User: An aspartate stands out at this site, a negative charge on a strand right beside a patch of leucines and phenylalanines. It belongs to a nucleotidyltransferase domain-containing protein from a Deltaproteobacteria bacterium.

The target is: MRKVNHKISMDSRIKKILRSLRKYNPEKVILFGSHAKRSYDKYSDIDLIIIKKTRKRFLNRIKEVLEIIKPDYPIDILVYTPEEFQRMISKRNPFIEFVIKEGKLIYEKSRIRIKTLV

The starting minibinder, 92 residues long, is: SAQEALLEVIERINPDLAEQVREAFEEADQGKFEISSSTIFKAVREATDDPEMRRVLERFEREHRELVAAGASSEAGIELLARLLRRYLESR

The predicted pose of the binder on its target:
Amino acid sequence: MRKVNHKISMDSRIKKILRSLRKYNPEKVILFGSHAKRSYDKYSDIDLIIIKKTRKRFLNRIKEVLEIIKPDYPIDILVYTPEEFQRMISKRNPFIEFVIKEGKLIYEKSRIRIKTLV
Amino acid sequence: SAQEALLEVIERINPDLAEQVREAFEEADQGKFEISSSTIFKAVREATDDPEMRRVLERFEREHRELVAAGASSEAGIELLARLLRRYLESR
């Protein structure tokens, strides 16, 4: 059961997470899990999918992010490279399809787009 | 031990993942990084496309929630994952 104060603290947690991740320089951050309408993740307050260019092995990526965020609350983190994420999408990976449908994109790195200036 | 049992079954599924989990357990023994059975579960899910594996992992997720609610140790979760993955391998 959640209180109103916890909901306000959740918004603050997300903002703090995004500030801490700026130097990490991810491509995308997706909020997923217990804040979605599906309630299977009742044991975690925050679930993040991070898209990051990296050569680190899967579990070392998670360790690195936990050391950056230093959470004092339950949080689940998965980190994929852009190539891994795209491959899972193209293969119709059921977990990634669910994340795309239910998750919220809370950060995306700005890209320079050249438009025709007429 | 639960860690050794889990490593044995993960090796049969994905040797590279088993190496990563072994390194993470070694870091935990040094007091640096503690890996959870939930994190390992997610890694196994990402390493497999077998429909039967997805059912096994759904069962893990359900039973693991019960362990956490009951206050069970992190080792209990590792033991549960190892047991379910072994059952999967033996049924193939």

How do they meet?

Reply: Binder helix 2 lies against target R57 and L59, and its E27 forms a salt bridge with target K63. The binder's loop residues F33 and I35 cover target L59, K63 and L66. On binder helix 3, K42 pairs with that aspartate, target D76. All structures here are computed, and each effect on binding is a judgment from a model's assessment of the interface, not a measurement.

User: What happens with F33->I/T48->S/D49->N?

Reply: This candidate ranks worse than the starting design, which remains the template, the design that edits build on. Binder F33 originally rests against target K63 and L66, while T48 and D49 have no lasting partners. The edited binder cannot be placed reliably, so contacts offer no explanation.

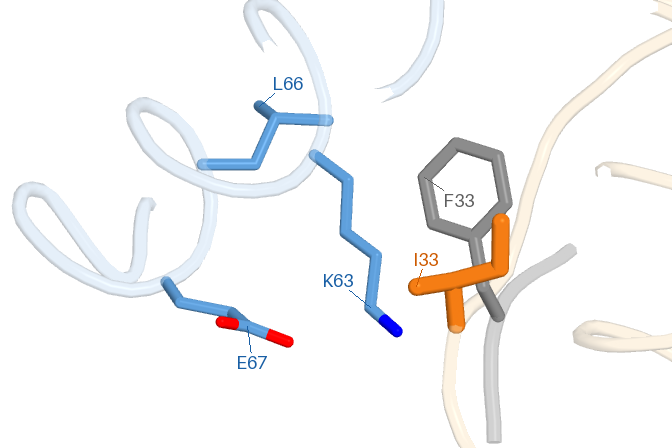
F33->I overlaid on the earlier pose near target K63, L66 and E67, with the old side chain gray, the new one orange and target residues blue. Only one of the repeated predictions is pictured each time, with dashes for its possible hydrogen bonds; only those that persist from model to model count as bonds in the text.

User: And F33->I/R45->W/D49->N?

Reply: The modelled interaction gets much stronger, and all three edits enter the template. On helix 3, R45 touches target F95, whereas W45 reaches both F95 and F98. In the binder's loops, N49 gains a hydrogen bond to target N93 and I33 keeps contact with L66. The pose shifts, and binder S38 and T39 now hydrogen-bond to target D76.

Tryptophan's broad ring plausibly suits the paired phenylalanines. However, this candidate also differs from the previous one by retaining T48, so W45 cannot take sole credit.

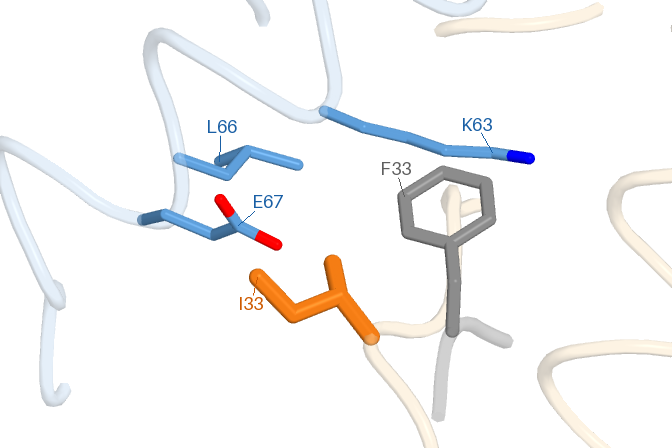
F33->I beside target K63, L66 and E67.

User: What about E4->R/E46->S?

Reply: It is predicted to improve binding, and both edits carry forward. On helix 3, E46 lies against target Y80, M88 and F95. The smaller S46 gives up M88 but hydrogen-bonds to Y80, keeping the F95 contact and a backbone bond to target N93. A neutral hydroxyl may fit these largely nonpolar surroundings better than a charge. Binder position 4, on helix 1, makes no steady contact either way, though its contribution is not separated.

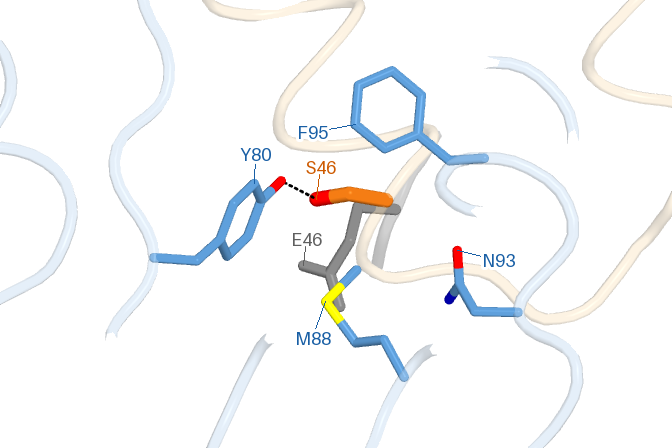
E46->S among target Y80, M88, N93 and F95.

User: How does E27->R/P51->D fare?

Reply: It comes out far behind in the prediction. Binder E27 loses its salt bridge, and arginine puts a positive charge beside target K63. On helix 4, P51 rests on target P94, which aspartate only grazes. Repulsion and lost packing could both contribute.

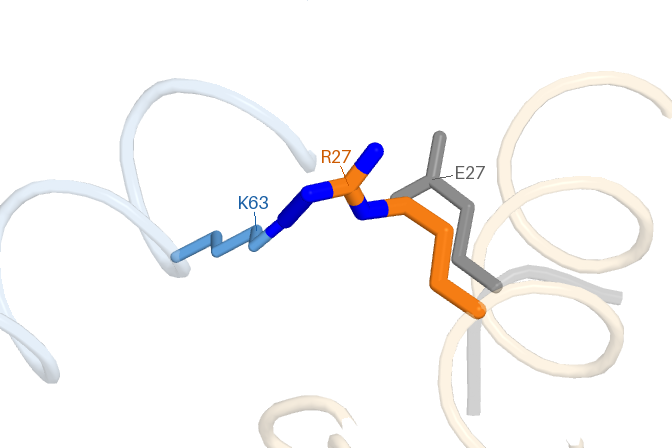
E27->R next to target K63.

User: What does I33->N/N49->I do?

Reply: The predicted effect is strongly negative. Binder I33 sits against target L66 and E67, while asparagine merely brushes E67. Binder N49 has only glancing contacts with target R92, N93 and P94 in this template, and isoleucine retains just the one with P94. Both loops lose contact, but either edit could be responsible.

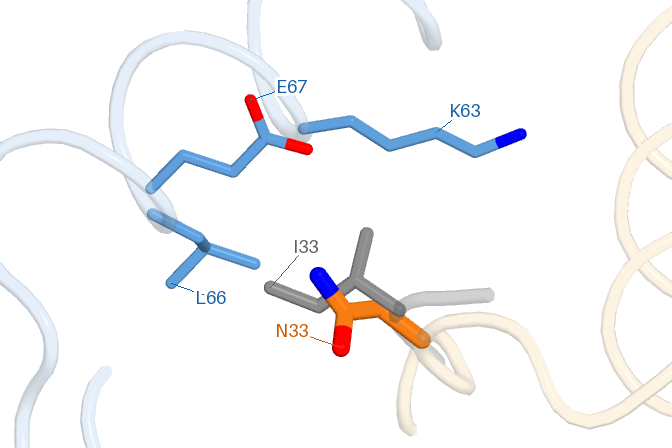
I33->N near target K63, L66 and E67.

User: And E34->Q/D50->P?

Reply: This ranks far worse. Before and after, these binder loop positions only skim target L66 and P94, respectively. Elsewhere, binder K42 stops packing against target D76. Proline may constrain the loop unfavorably, but the contacts at the edited sites do not explain so large a drop.

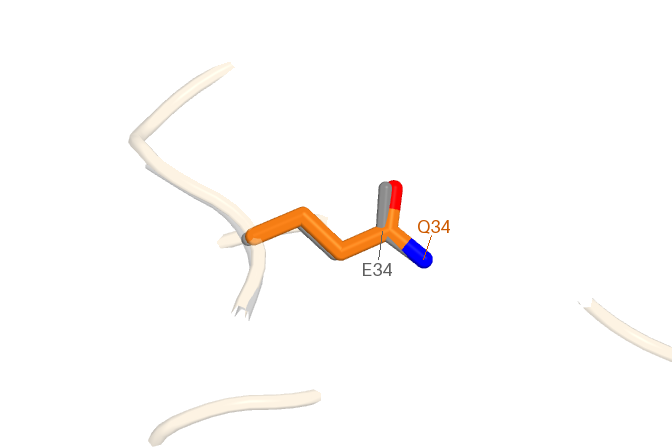
E34->Q, with no target residue near enough to draw.

User: What comes of I33->G/K42->E?

Reply: It is predicted to impair binding severely. Binder K42 lays its long side chain against target F32 and L78 and forms salt bridges with D47 and D76. Glutamate brings a negative charge to those same aspartates, which probably repel it. Meanwhile G33 loses the loop's contact with target L66 and E67, so the charge reversal is not isolated.

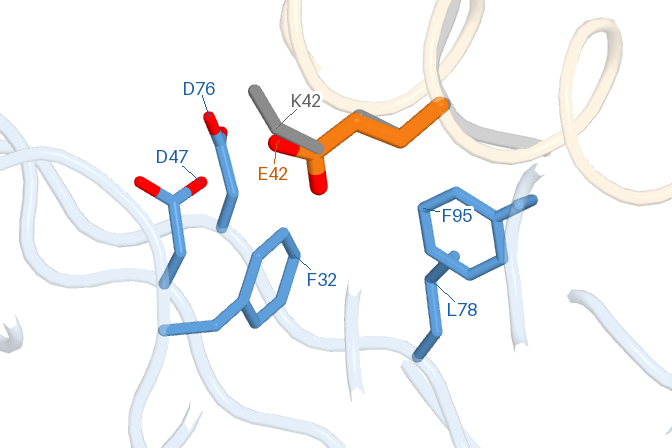
K42->E among target F32, D47, D76, L78 and F95.

User: How about I33->L/S38->V/R65->Y?

Reply: The modelled interaction gets much weaker. Binder L33 still covers target L66, and Y65 on helix 4 gains contact with target Y43. Valine at binder position 38, however, lacks the hydroxyl that bonds to target D76. Binder S36 and the T39 backbone also lose their bonds to that aspartate, suggesting that added packing does not make up for a disrupted polar network.

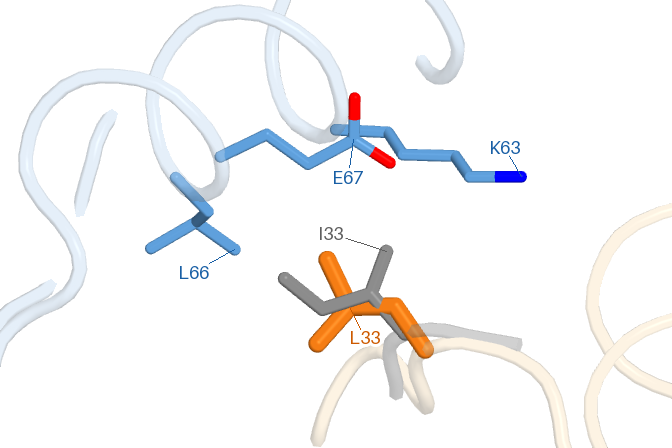
I33->L beside target K63, L66 and E67.

User: What is the prediction for T39->L/A43->Q?

Reply: It ranks far below the template. On helix 3, T39 touches target I62 and hydrogen-bonds to D76 through both side chain and backbone. Leucine trades all this for contact with target L78. Binder Q43 keeps alanine's contact with target F58 and also reaches L78. The added bulk may displace helix 2, since its Q20 and V21 no longer pack against target L59.

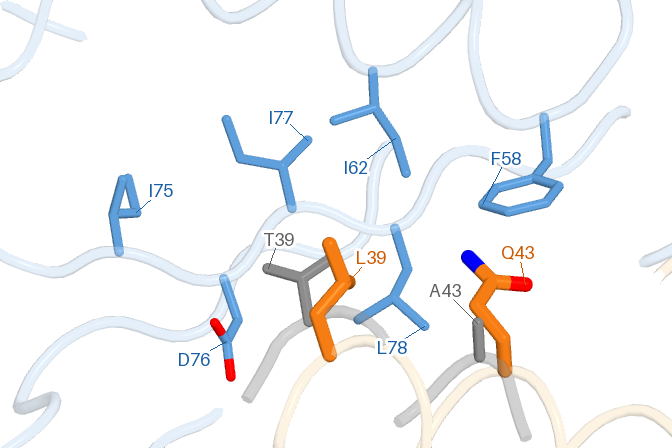
T39->L/A43->Q with target F58, I62, I75, D76, I77 and L78.

User: And I33->P/R54->A?

Reply: It ranks about level, and the template stays. Binder P33 only grazes target E67. On helix 4, alanine gives up R54's contact with target F98 and salt bridge to E102, but also removes a positive charge near target K37. These effects may offset one another, and the result cautions against blaming the earlier drops on losing I33 alone.

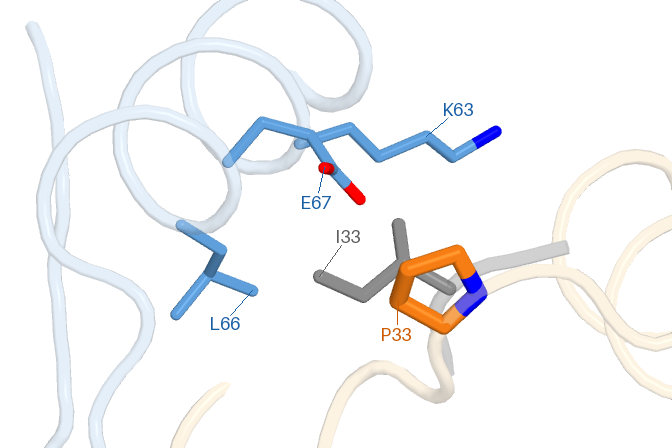
I33->P near target K63, L66 and E67.

User: What happens with A24->Q/K42->E?

Reply: The predicted effect is large and negative. On helix 2, position 24 hardly reaches target L59 and K63 as either alanine or glutamine. Binder E42 again replaces salt bridges to target D47 and D76 with like charges. The same outcome with a different companion edit strengthens the inference that this spot needs a positive charge.

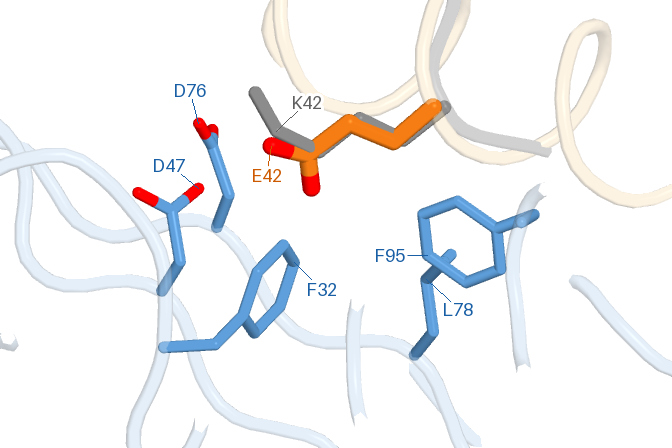
K42->E beside target F32, D47, D76, L78 and F95.

User: And A24->Y/K42->V?

Reply: This candidate falls far behind in the prediction. Binder Y24 gains contact with target L59, I62 and K63, including a hydrogen bond to the L59 backbone. Binder V42 touches target L78 and F95 but cannot pair with the aspartates. The pose shifts, and binder E19 and E23 lose their salt bridges to target R57. Nonpolar contact seems a poor substitute for lysine's charge, though the bulky tyrosine may share the blame.

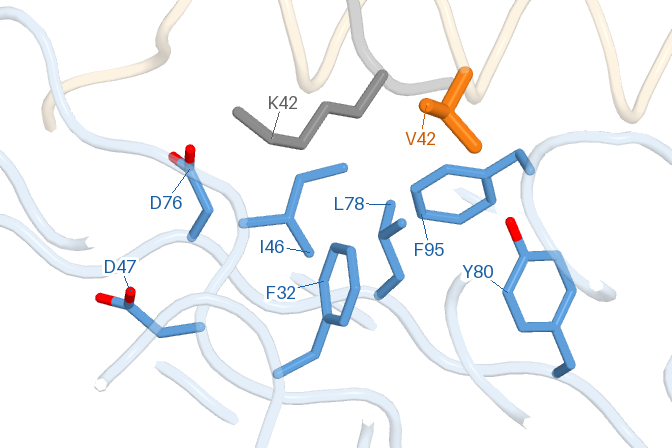
K42->V with target F32, I46, D47, D76, L78, Y80 and F95.

User: What about K42->Y/S46->Y?

Reply: It ranks much worse. The edits remove the lysine that pairs with target D47 and D76 and the serine that bonds to target Y80. Large rings on this face of helix 3 might crowd the interface, but no dependable pose is available to show it.

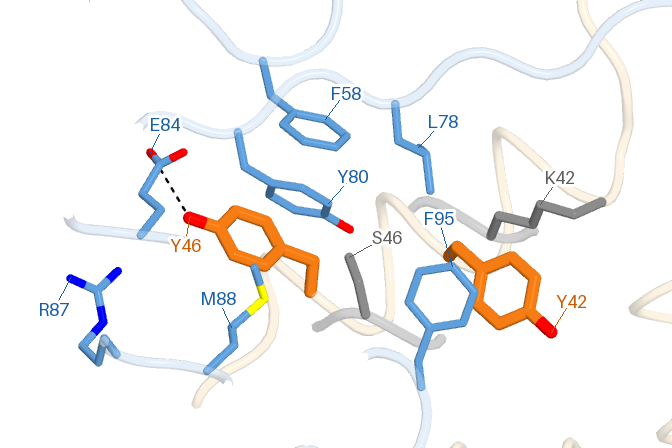
K42->Y/S46->Y with target F58, L78, Y80, E84, R87, M88 and F95.

User: How does E27->G/S38->Y do?

Reply: It is predicted to impair binding greatly. Glycine removes the salt bridge to target K63. Binder Y38 leans on target D76 without serine's hydrogen bond, and binder T39 loses its backbone bond to D76 and its contact with target I62. Tyrosine has a hydroxyl too, but probably holds it too far out to do serine's job.

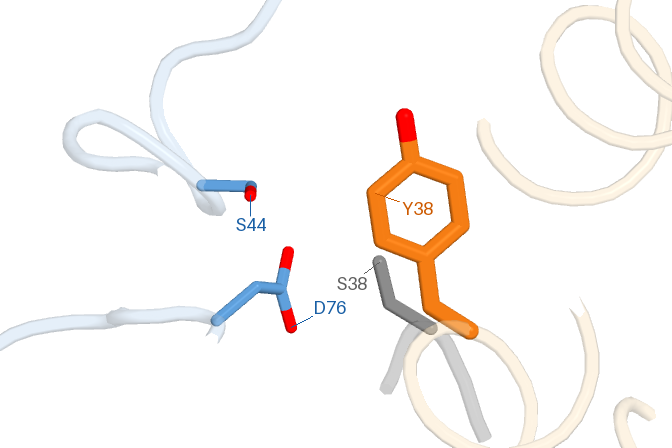
S38->Y beside target S44 and D76.

User: What does L17->V/E23->M/R54->L give?

Reply: The modelled interaction gets weaker. On helix 2, V17 loses leucine's faint contact with target F58, and M23 cannot keep the salt bridge to target R57. Binder L54 still touches target F98 but no longer pairs with E102. Since the R54->A candidate loses that pairing and ranks level, the helix 2 edits are the likelier cause, especially as binder V21 also leaves target L59.

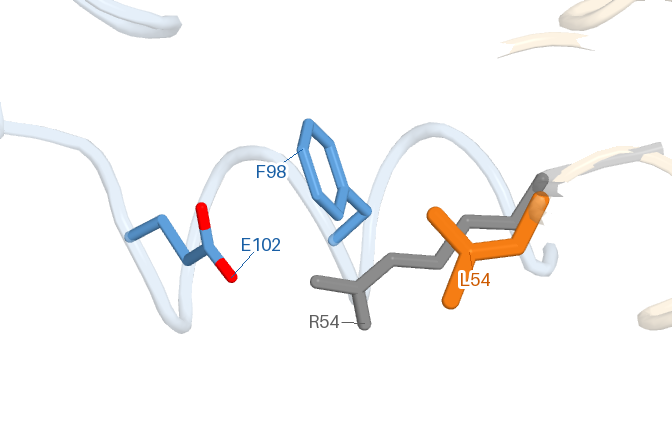
R54->L near target F98 and E102.

User: And A24->S/I40->L?

Reply: It comes out ahead in the prediction, and both edits join the template. Where A24 only skims target L59 and K63, serine hydrogen-bonds to K63 while adding little bulk. Position 40 on helix 3 has no steady target contact before or after, though it might adjust the binder's internal packing. Binder I35 also gains contact with target I62. The new bond is a plausible reason, but neither edit is isolated.

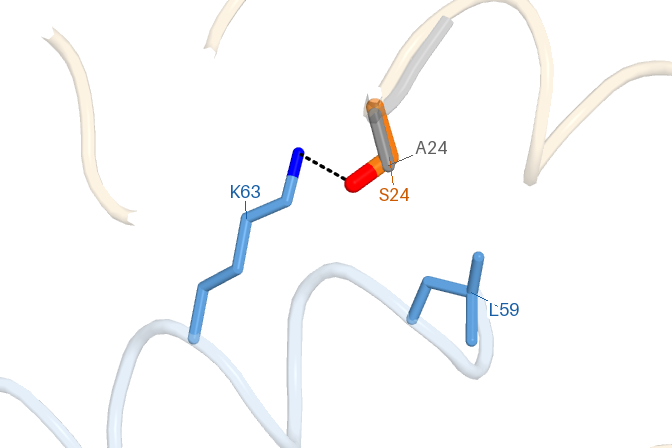
A24->S beside target L59 and K63.

User: What happens with L17->F/E27->F?

Reply: The predicted effect is strongly negative. Binder F17 rests on target L59, as leucine does in this template. Binder F27 touches target K63 but cannot form glutamate's salt bridge, and the bond from binder S24 disappears too. As with arginine and glycine at position 27, the target lysine loses its acidic partner, which probably matters.

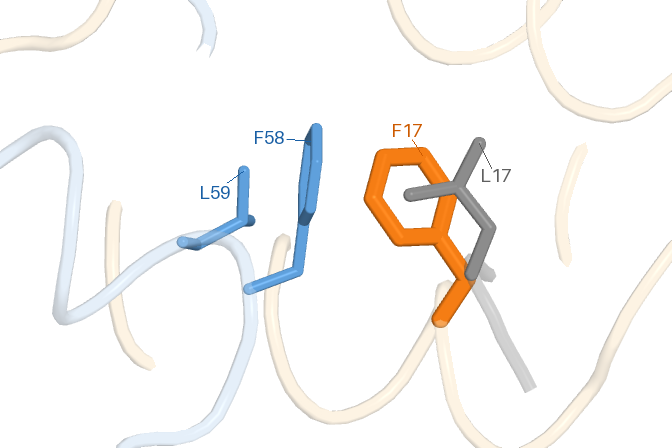
L17->F near target F58 and L59.

User: Which design is best overall?

Reply: The one carrying E4->R/A24->S/F33->I/I40->L/R45->W/E46->S/D49->N. It ranks far better than the start, and its interface is predicted with confidence.

Its sequence is: SAQRALLEVIERINPDLAEQVRESFEEADQGKIEISSSTLFKAVWSATNDPEMRRVLERFEREHRELVAAGASSEAGIELLARLLRRYLESR

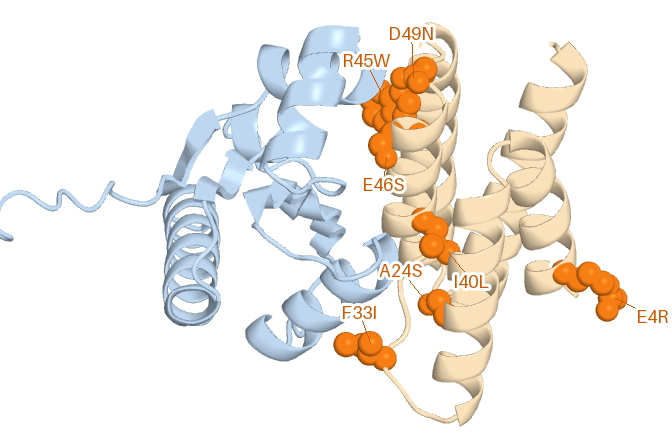
The final complex, with the target pale blue, the binder pale orange and side chains that differ from the start as orange spheres.

User: What does this target want from a binder?

Reply: The predictions favor a helix 3 that satisfies the target's aspartates: lysine at binder position 42 to pair with D47 and D76, and small hydroxyl side chains at 38 and 39 to bond to D76. Further along, they favor alanine at 43 against target F58, tryptophan at 45 over F95 and F98, serine at 46 by Y80, and asparagine at 49 by N93.

On helix 2, the favored design offers glutamate at 27 and serine at 24 to target K63, and acidic residues at 16 and 23 to target R57. Binder Q20 bonds to the backbone of target F58 and L59, while nonpolar L17, V21 and the loop's I35 cover L59. Binder positions 33 and 54 have less clear requirements.

Because the edits come in groups, these preferences are inferences. The predictions argue against placing like charges beside target K63, D47 or D76, giving up hydrogen bonds to D76 for packing, and putting bulky side chains at the small, target-facing positions of helix 3.